# Fitting a minibinder to a LuxR-related regulator

How do you cover a surface that mixes oily side chains with charged ones? Burying a leucine is favorable, but burying a charge or a backbone amide costs energy unless something replaces the water around it. That is the problem posed by the helices, strands and loops of our site, on a LuxR C-terminal-related transcriptional regulator from Bifidobacterium dentium.

Here is the target: SIGLLCITAYSTERYENDVISAGAQGLLAKESLTQQLLPALDQVSQGKPIDNRFLDSVTAHRLLSRESASIPALSNQERDILNQYKRGQTTMGIAEDLGISHNTVFTHVHRILRKLKVNNRNEALTLCDKYDLL

And here is the starting binder, 71 residues long: SEEEEEELEEIIISQLKEWARERGYRFVRTKPYPDEPSVLVIVLVKDNNRIYFWFDPEYIEFSAIKVTASQ

Predicted starting complex, target first:
Amino acid sequence: SIGLLCITAYSTERYENDVISAGAQGLLAKESLTQQLLPALDQVSQGKPIDNRFLDSVTAHRLLSRESASIPALSNQERDILNQYKRGQTTMGIAEDLGISHNTVFTHVHRILRKLKVNNRNEALTLCDKYDLL
Amino acid sequence: SEEEEEELEEIIISQLKEWARERGYRFVRTKPYPDEPSVLVIVLVKDNNRIYFWFDPEYIEFSAIKVTASQ
Repeated sequence: SIGLLCITAYSTERYENDVISAGAQGLLAKESLTQQLLPALDQVSQGKPIDNRFLDSVTAHRLLSRESASIPALSNQERDILNQYKRGQTTMGIAEDLGISHNTVFTHVHRILRKLKVNNRNEALTLCDKYDLL
Repeated sequence: SEEEEEELEEIIISQLKEWARERGYRFVRTKPYPDEPSVLVIVLVKDNNRIYFWFDPEYIEFSAIKVTASQ
């Protein structure tokens, strides 16, 4: 499974809902990293949330899977995102092009990685080329 | 500032190395995306487990650490 720990230079309240919706196990402020990073990693590496605001990775993964159950293997937006990465776009460039947030792009990437059972974006692109999924 | 960001990055990397050492993980630093040369991926490896840390200093306002545990 994939755990997600997000970090923001802004107040955590600004991004908390978006990060929870993306299925993350935690959100830390950059100014707190020297004190909070390692305890958070101990939790997230085990699939646990950093606190009760967030879901464990298994539950978050299951809920996101249910929301996309009626969608084919890759959604239209997921295909668009992968095609843009294939063309050499950055995550920021994709967010601007699609009129969506960074957090939304990360949500789609995590869904793609999970659906394809791969661990990173390069593996996802390789698999899609092999099986002609785009 | 650039110096403050570099110092924080070095502290984080040092903490990740120590965390990995204490738990028997091998620390691997890589740049897997030639098209995005600012992206740094740190992989901690132990048996069948992989933990990935994804840094993009070009987009420092919002970052994510991806943690993957297989099996």

Every structure and binding effect here is a model prediction, and experiments might disagree. Each candidate carries substitutions in the binder and is compared with the best design so far, the template. We begin with a template that has no reliably predicted binding position.

## Glu36 to Asp, Tyr52 to Asp, Tyr59 to Val

Set against the template, this candidate is predicted to bind about equally well. Asp36 forms a salt bridge with target Arg121, Val59 lies against target Phe106, and Asp52 finds no lasting partner. These contacts bring no clear advantage, so the template stays.

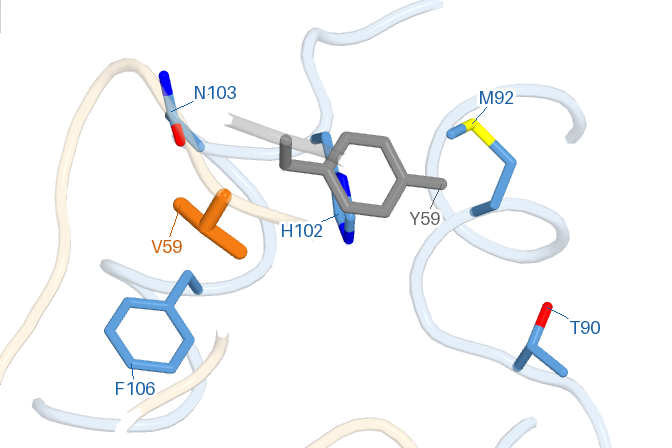
Tyr59 to Val near target His102, Asn103 and Phe106, with the old side chain gray, the new one orange and target residues blue. Dashes in these pictures mark polar contacts in a single prediction; only those that persist from model to model count as bonds in the text.

## Tyr33 to Ser, Glu61 to Gly

Per the model, these loop substitutions probably leave recognition unchanged. Neither design docks convincingly, so we have no contacts to compare, and we keep the template.

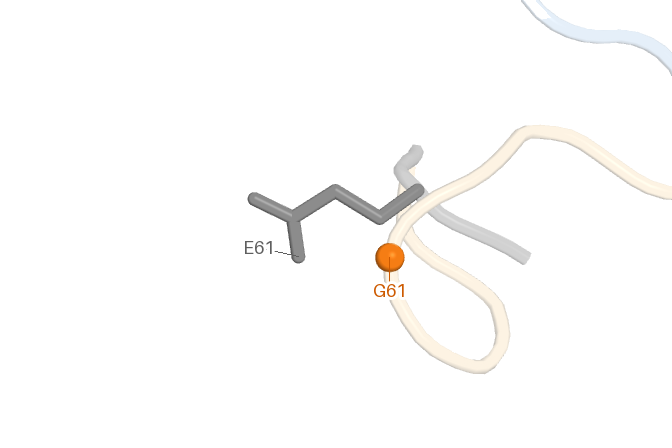
Glu61 to Gly, with the old binder overlaid on the new pose and no target residue close enough to draw.

## Lys66 to Tyr

This entry is a predicted improvement on the template. A defined pose emerges, with Tyr66, in the binder's fourth strand, resting on target Ile2 and Leu4. An aromatic ring plausibly covers those nonpolar side chains better than a charged lysine. This becomes our template.

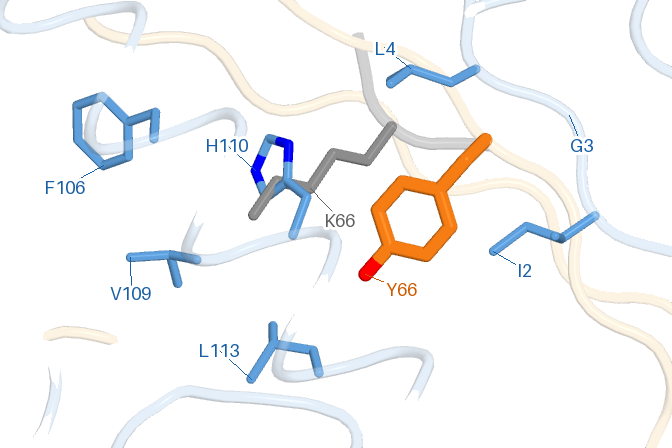
Lys66 to Tyr among target Ile2, Leu4 and His110.

## Phe53 to Tyr, Phe62 to Leu

Predicted engagement of the target intensifies. As the pose shifts, position 53, in the third strand, trades target Ile7 for Leu41. Position 62, in the fourth, keeps target Val19 and trades Cys6 for Tyr15 and Asn103. Binder Glu7 gains a salt bridge to target Lys30, while some other helix contacts go. We cannot separate the two substitutions, and both carry forward.

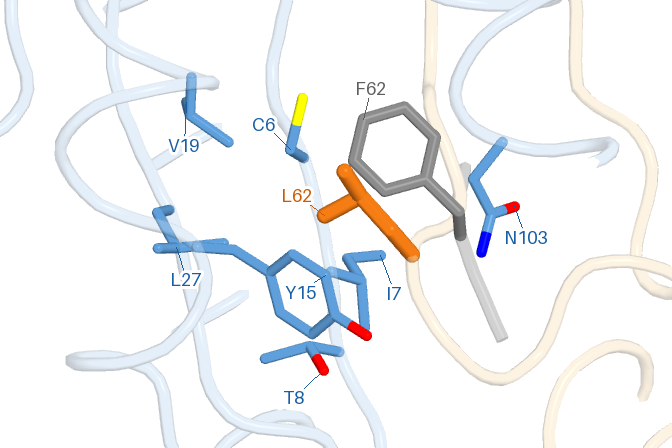
Phe62 to Leu near target Cys6, Tyr15, Val19 and Asn103.

## Tyr59 to Thr

This change badly hurts predicted binding. The loop tyrosine lies against target Thr91 and His102; with the smaller threonine, the model cannot place the binder reliably. This particular template may depend on the ring's reach, and we retain it.

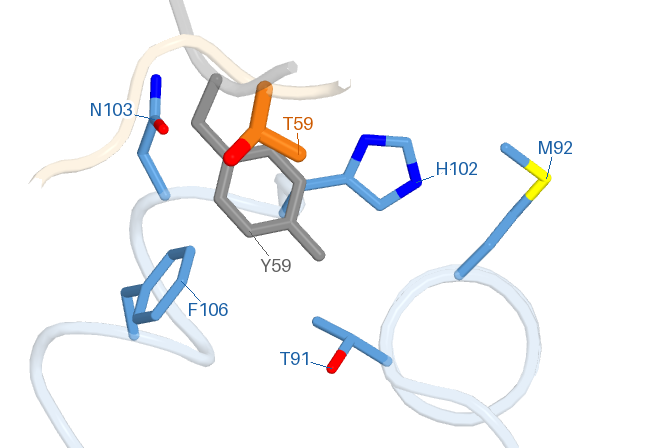
Tyr59 to Thr, overlaid on the earlier pose, near target Thr91 and His102.

## Ser63 to Tyr

Here we get a loss of predicted affinity. Ser63, in the fourth strand, makes a backbone hydrogen bond with target Ile7. Tyrosine has the same backbone, yet the pose becomes uncertain, perhaps because a larger side chain fits poorly here. Serine stays.

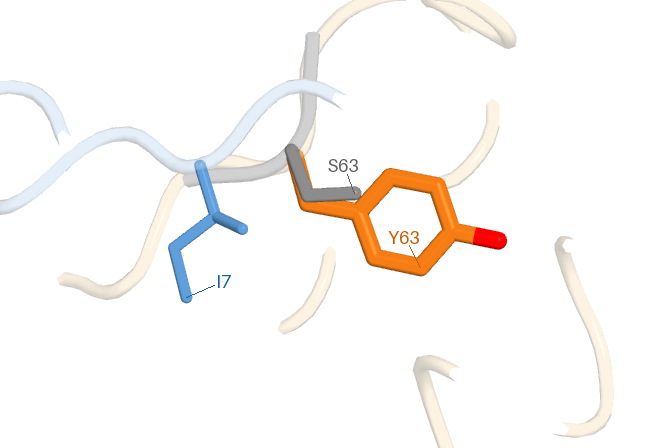
Ser63 to Tyr beside target Ile7.

## Glu61 to Arg

Compared with the template, this candidate is a far weaker predicted binder. Glu61, in a loop, forms a salt bridge with target Arg14, hydrogen-bonds to Thr8 and Tyr15, and contacts Tyr10. With arginine, no dependable pose remains. Losing the acid probably matters, and a positive charge facing target Arg14 could add repulsion. We keep glutamate.

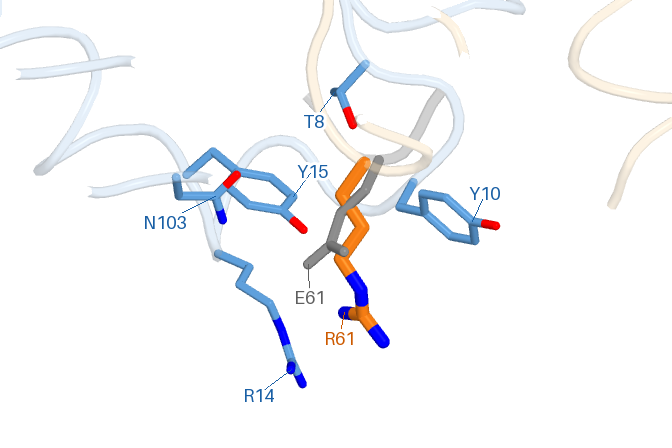
Glu61 to Arg near target Thr8, Tyr10, Arg14 and Tyr15.

## Ile65 to Val

The model suggests this substitution probably impairs recognition. Ile65 pairs its strand backbone with target Leu5 and sets its side chain against target Ile7. Valine is just one carbon smaller, but the docking turns uncertain, which hints that the full bulk is useful. Isoleucine remains.

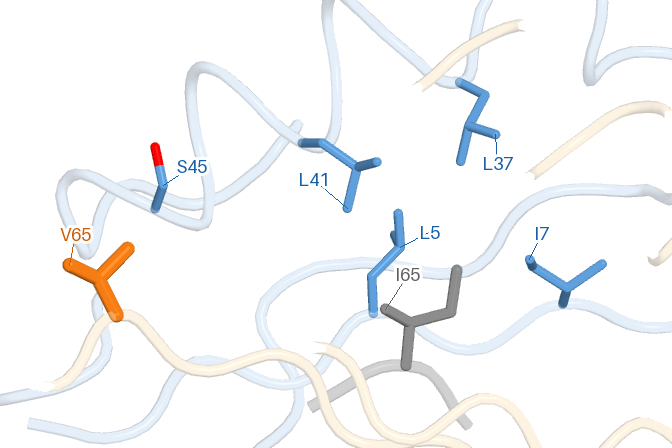
Ile65 to Val, overlaid on the earlier pose, near target Leu5 and Ile7.

## Gln15 to Met

This entry improves on the template in predicted binding. From the binder's first helix, Gln15 touches target Leu37 and Leu38; methionine also reaches Leu33 and Thr34. A flexible, nonpolar chain seems better suited to these leucines than an amide. Binder Trp19 also regains contact with target Leu41, although Tyr53 loses it. We adopt Met15.

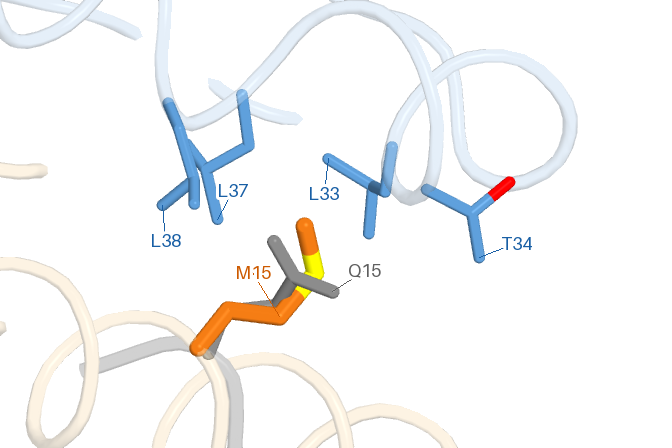
Gln15 to Met among target Leu33, Thr34, Leu37 and Leu38.

## Glu36 to Met

Modelled engagement wanes. The loop glutamate hydrogen-bonds to target Thr91 and forms a salt bridge with target Arg121. Methionine cannot replace that polar chemistry and holds no consistent contact, which likely explains the decline. The template stands.

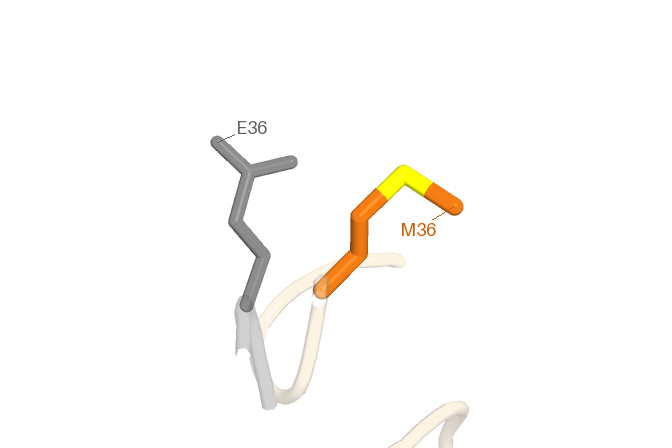
Glu36 to Met, with the old binder overlaid on the new pose and no target residue within drawing range.

## Glu18 to Asp, Arg23 to Gln, Tyr66 to Asn

Together these changes sharply hurt predicted binding, and the binder has no clear placement. In the template, Glu18 only grazes target Leu38, but Arg23 pairs with target Asp42, and Tyr66 covers target Ile2, Leu4, His110 and Leu113. Losing the charge and the ring are both plausible causes. None carries forward.

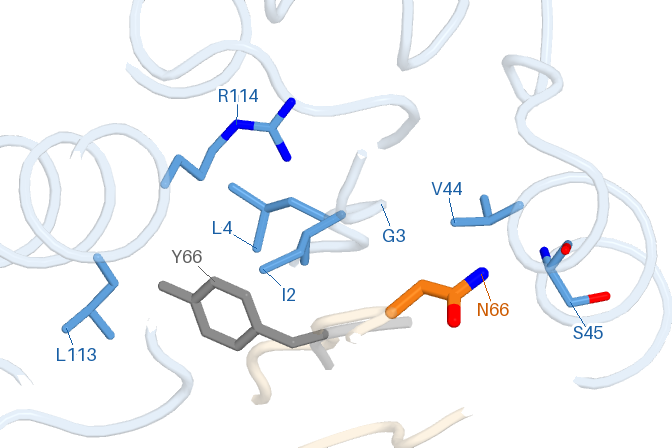
Tyr66 to Asn, overlaid on the earlier pose, near target Ile2, Leu4 and Leu113.

## Tyr59 to Leu, Val67 to Arg, Thr68 to Ser

This candidate shows a large loss of predicted affinity, again without a trustworthy pose. In the template, Tyr59 touches target His102 and Asn103, while Thr68 contributes little contact. Val67 pairs with the backbone of target Gly3 and nestles against target Val44 and Ser45. A long, charged arginine may not fit there, though it is not tested alone. The template holds.

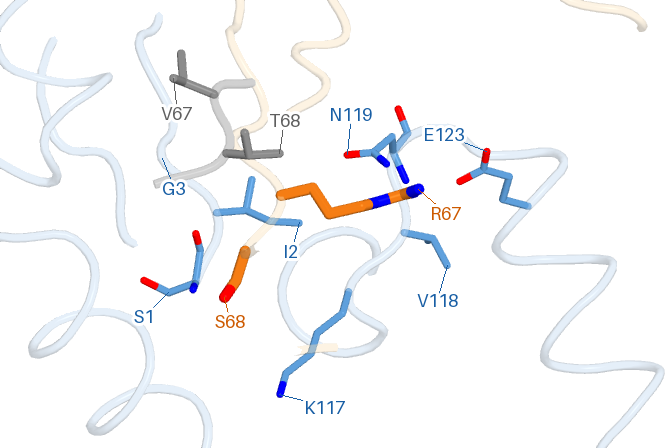
Val67 to Arg and Thr68 to Ser, overlaid on the earlier pose, near target Ser1, Ile2 and Gly3.

## Trp54 to Leu, Glu61 to Phe, Leu62 to Gly

Against the template, this is a weaker predicted binder. Leu54, in the third strand, loses tryptophan's contacts with target Phe106 and His110. Phe61 still touches target Tyr15 but cannot bridge to Arg14, and Gly62 gives up leucine's packing. The pose moves, any of these losses could contribute, and we set the candidate aside.

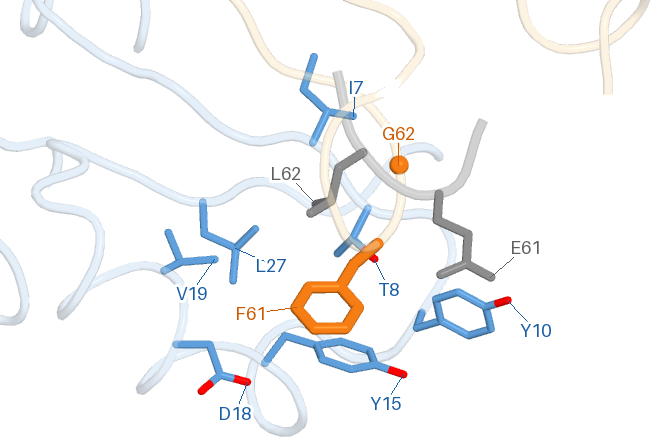
Glu61 to Phe and Leu62 to Gly near target Thr8, Tyr15 and Val19.

## Ile11 to Arg, Asp35 to Ala, Tyr59 to Thr

According to the model, this combination probably enhances recognition, and it becomes the template. Arg11, in the helix, merely brushes target Thr34. Ala35, in a loop, gives up a salt bridge to target Arg121, and Thr59 loses target His102 and Asn103. Binder Gln71 gains a hydrogen bond to the backbone of target Gln46, but the contacts hardly explain the gain. Notice that Thr59 alone was very damaging in an earlier template, so its effect appears to depend on context.

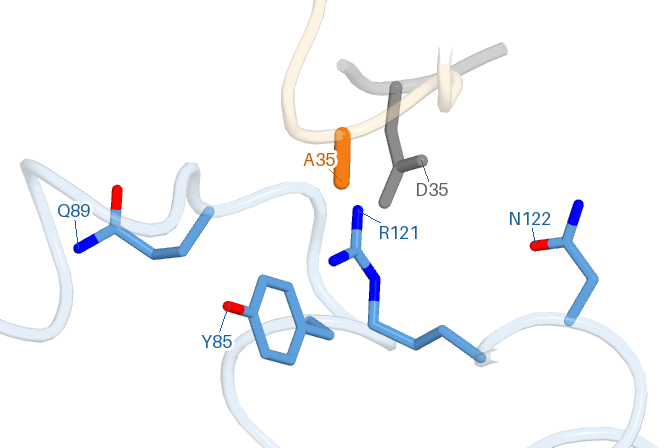
Asp35 to Ala near target Tyr85, Gln89, Arg121 and Asn122.

## Tyr52 to Glu, Ile60 to Pro, Ala64 to Asn

This entry is a predicted regression. Position 52 stays out of steady contact, Pro60 has less hold on target Lys30 than isoleucine, and Asn64 settles against target Leu4. The pose shifts, and binder Glu61, Ser70 and Gln71 lose hydrogen bonds. Proline may distort the loop, but we cannot isolate it. We keep the template.

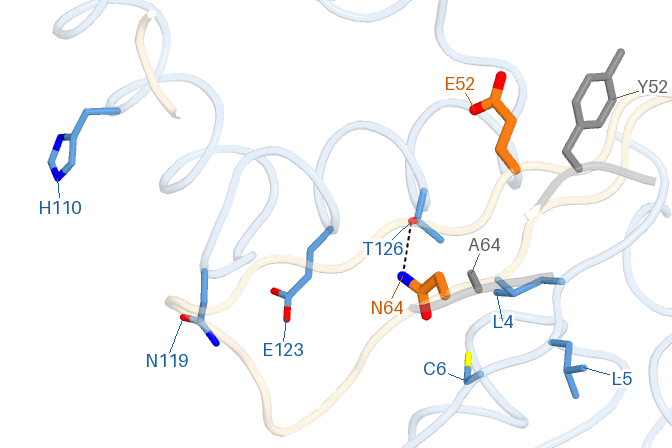
Ala64 to Asn and Tyr52 to Glu, with target Leu4, Leu5, Cys6 and His110.

## Glu36 to Met, Glu61 to Gly, Ser63 to Val

Computed engagement falls steeply. Met36 drops a hydrogen bond to target His102, and Gly61 abandons the network around target Arg14 and Tyr15. Val63 preserves the backbone bond to target Ile7, though the pose moves. Gly61 was part of a neutral candidate earlier, but that template had no defined interface to lose. We adopt none of these.

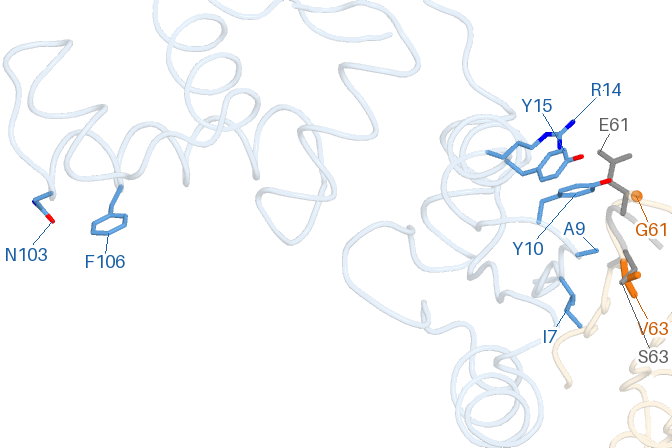
Glu61 to Gly and Ser63 to Val near target Ile7, Arg14 and Tyr15.

## Trp19 to Tyr, Leu62 to Met, Ser63 to Leu

These changes greatly hurt predicted binding. Tyr19 keeps the helix's hydrogen bond to target Asp42 but loses target Ser45. Met62 touches more of the target, adding Cys6, Val19 and Phe106, and Leu63 keeps its backbone pairing. Elsewhere, binder Leu16 loses target Leu41, and Ala69 loses its bond to target Ser1. Local gains may come at the expense of overall fit. The template stays.

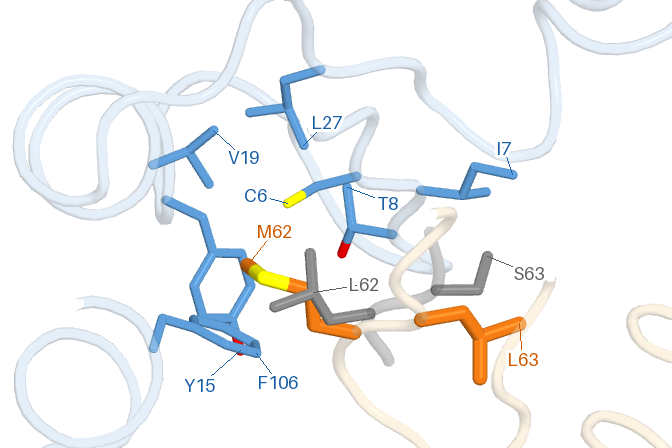
Leu62 to Met and Ser63 to Leu near target Cys6, Ile7, Tyr15 and Phe106.

## Trp19 to Phe

The result is a loss of predicted affinity. Phenylalanine still covers target Leu38 and Leu41, but misses Ser45 and cannot hydrogen-bond to Asp42. Tyrosine kept that bond in a candidate that also declined, so tryptophan's size may matter as well as its donor. We retain Trp19.

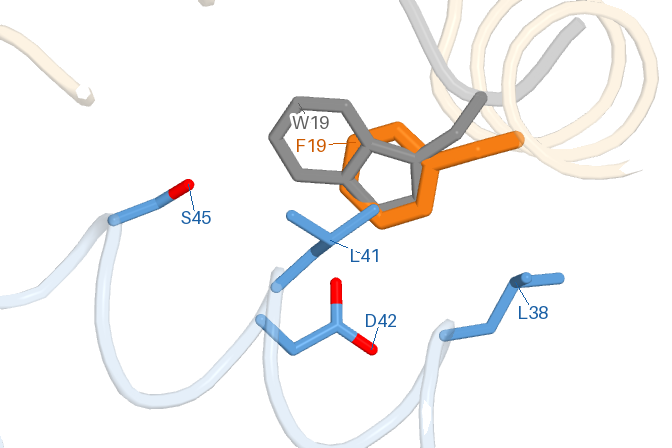
Trp19 to Phe beside target Leu38, Leu41, Asp42 and Ser45.

## Met15 to Phe, Leu62 to Met, Ser63 to Asp

Set beside the template, this candidate is predicted to bind far more weakly. Phe15 loses target Leu38. Met62 again spreads its contacts, and Asp63 adds a salt bridge to target Lys30, but neighboring binder Glu61 lets go of target Tyr15. The new contacts perhaps disturb that loop. The template is unchanged.

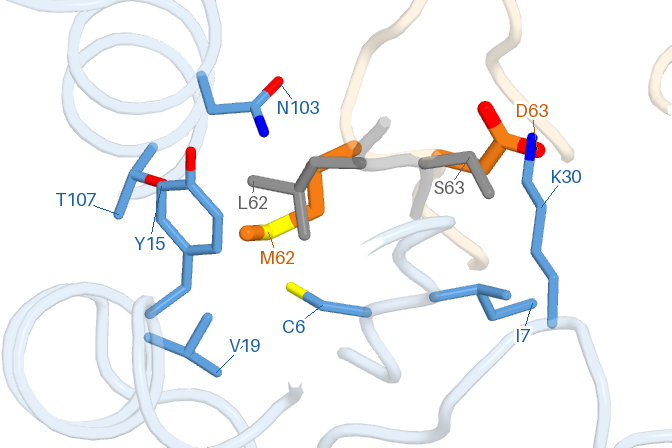
Leu62 to Met and Ser63 to Asp near target Ile7, Tyr15 and Lys30.

## What this target wants

The best design overall carries Arg11, Met15, Ala35, Tyr53, Thr59, Leu62 and Tyr66. It has a confidently modelled interface and is predicted to bind far better than the start.

Its sequence is: SEEEEEELEERIISMLKEWARERGYRFVRTKPYPAEPSVLVIVLVKDNNRIYYWFDPETIELSAIYVTASQ

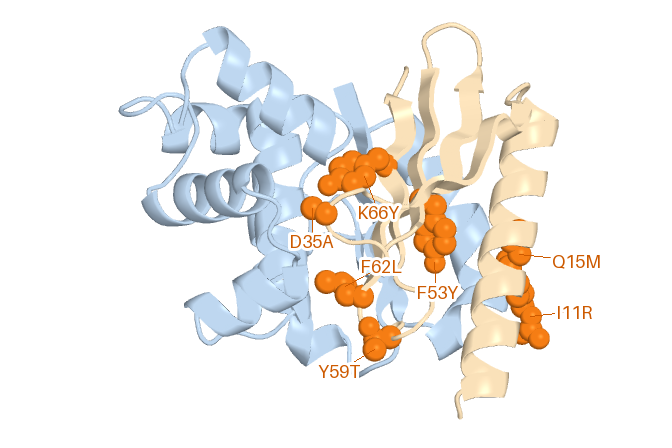
The final complex, with the target pale blue, the binder pale orange and side chains that differ from the start as orange spheres.

The predictions favor a binder strand that pairs, through positions 63, 65, 67 and 69, with the backbone of target Ile7, Leu5, Gly3 and Ser1. Along it they favor a small serine at 63, nonpolar Ile65 and Val67, and a tyrosine at 66 over target Ile2 and Leu4. Nearby, binder Leu62 meets target Tyr15, and Trp54 meets target Phe106, though neither is tested alone.

On the binder's helix, they favor nonpolar Ile12, Met15 and Leu16 against the target's leucines, with Trp19 supplying both a broad ring and a hydrogen bond. Polar contacts complete the modelled interface: binder Glu61 with target Arg14 and Tyr15, binder Arg23 with target Asp42, binder Glu9 with target Lys30, and binder Glu36 with target His102.

The predictions argue against removing the acids at 36 and 61, enlarging Ser63, or shrinking Trp19 or Ile65. They also caution against trusting extra contacts, or assuming that a substitution behaves the same way in every template.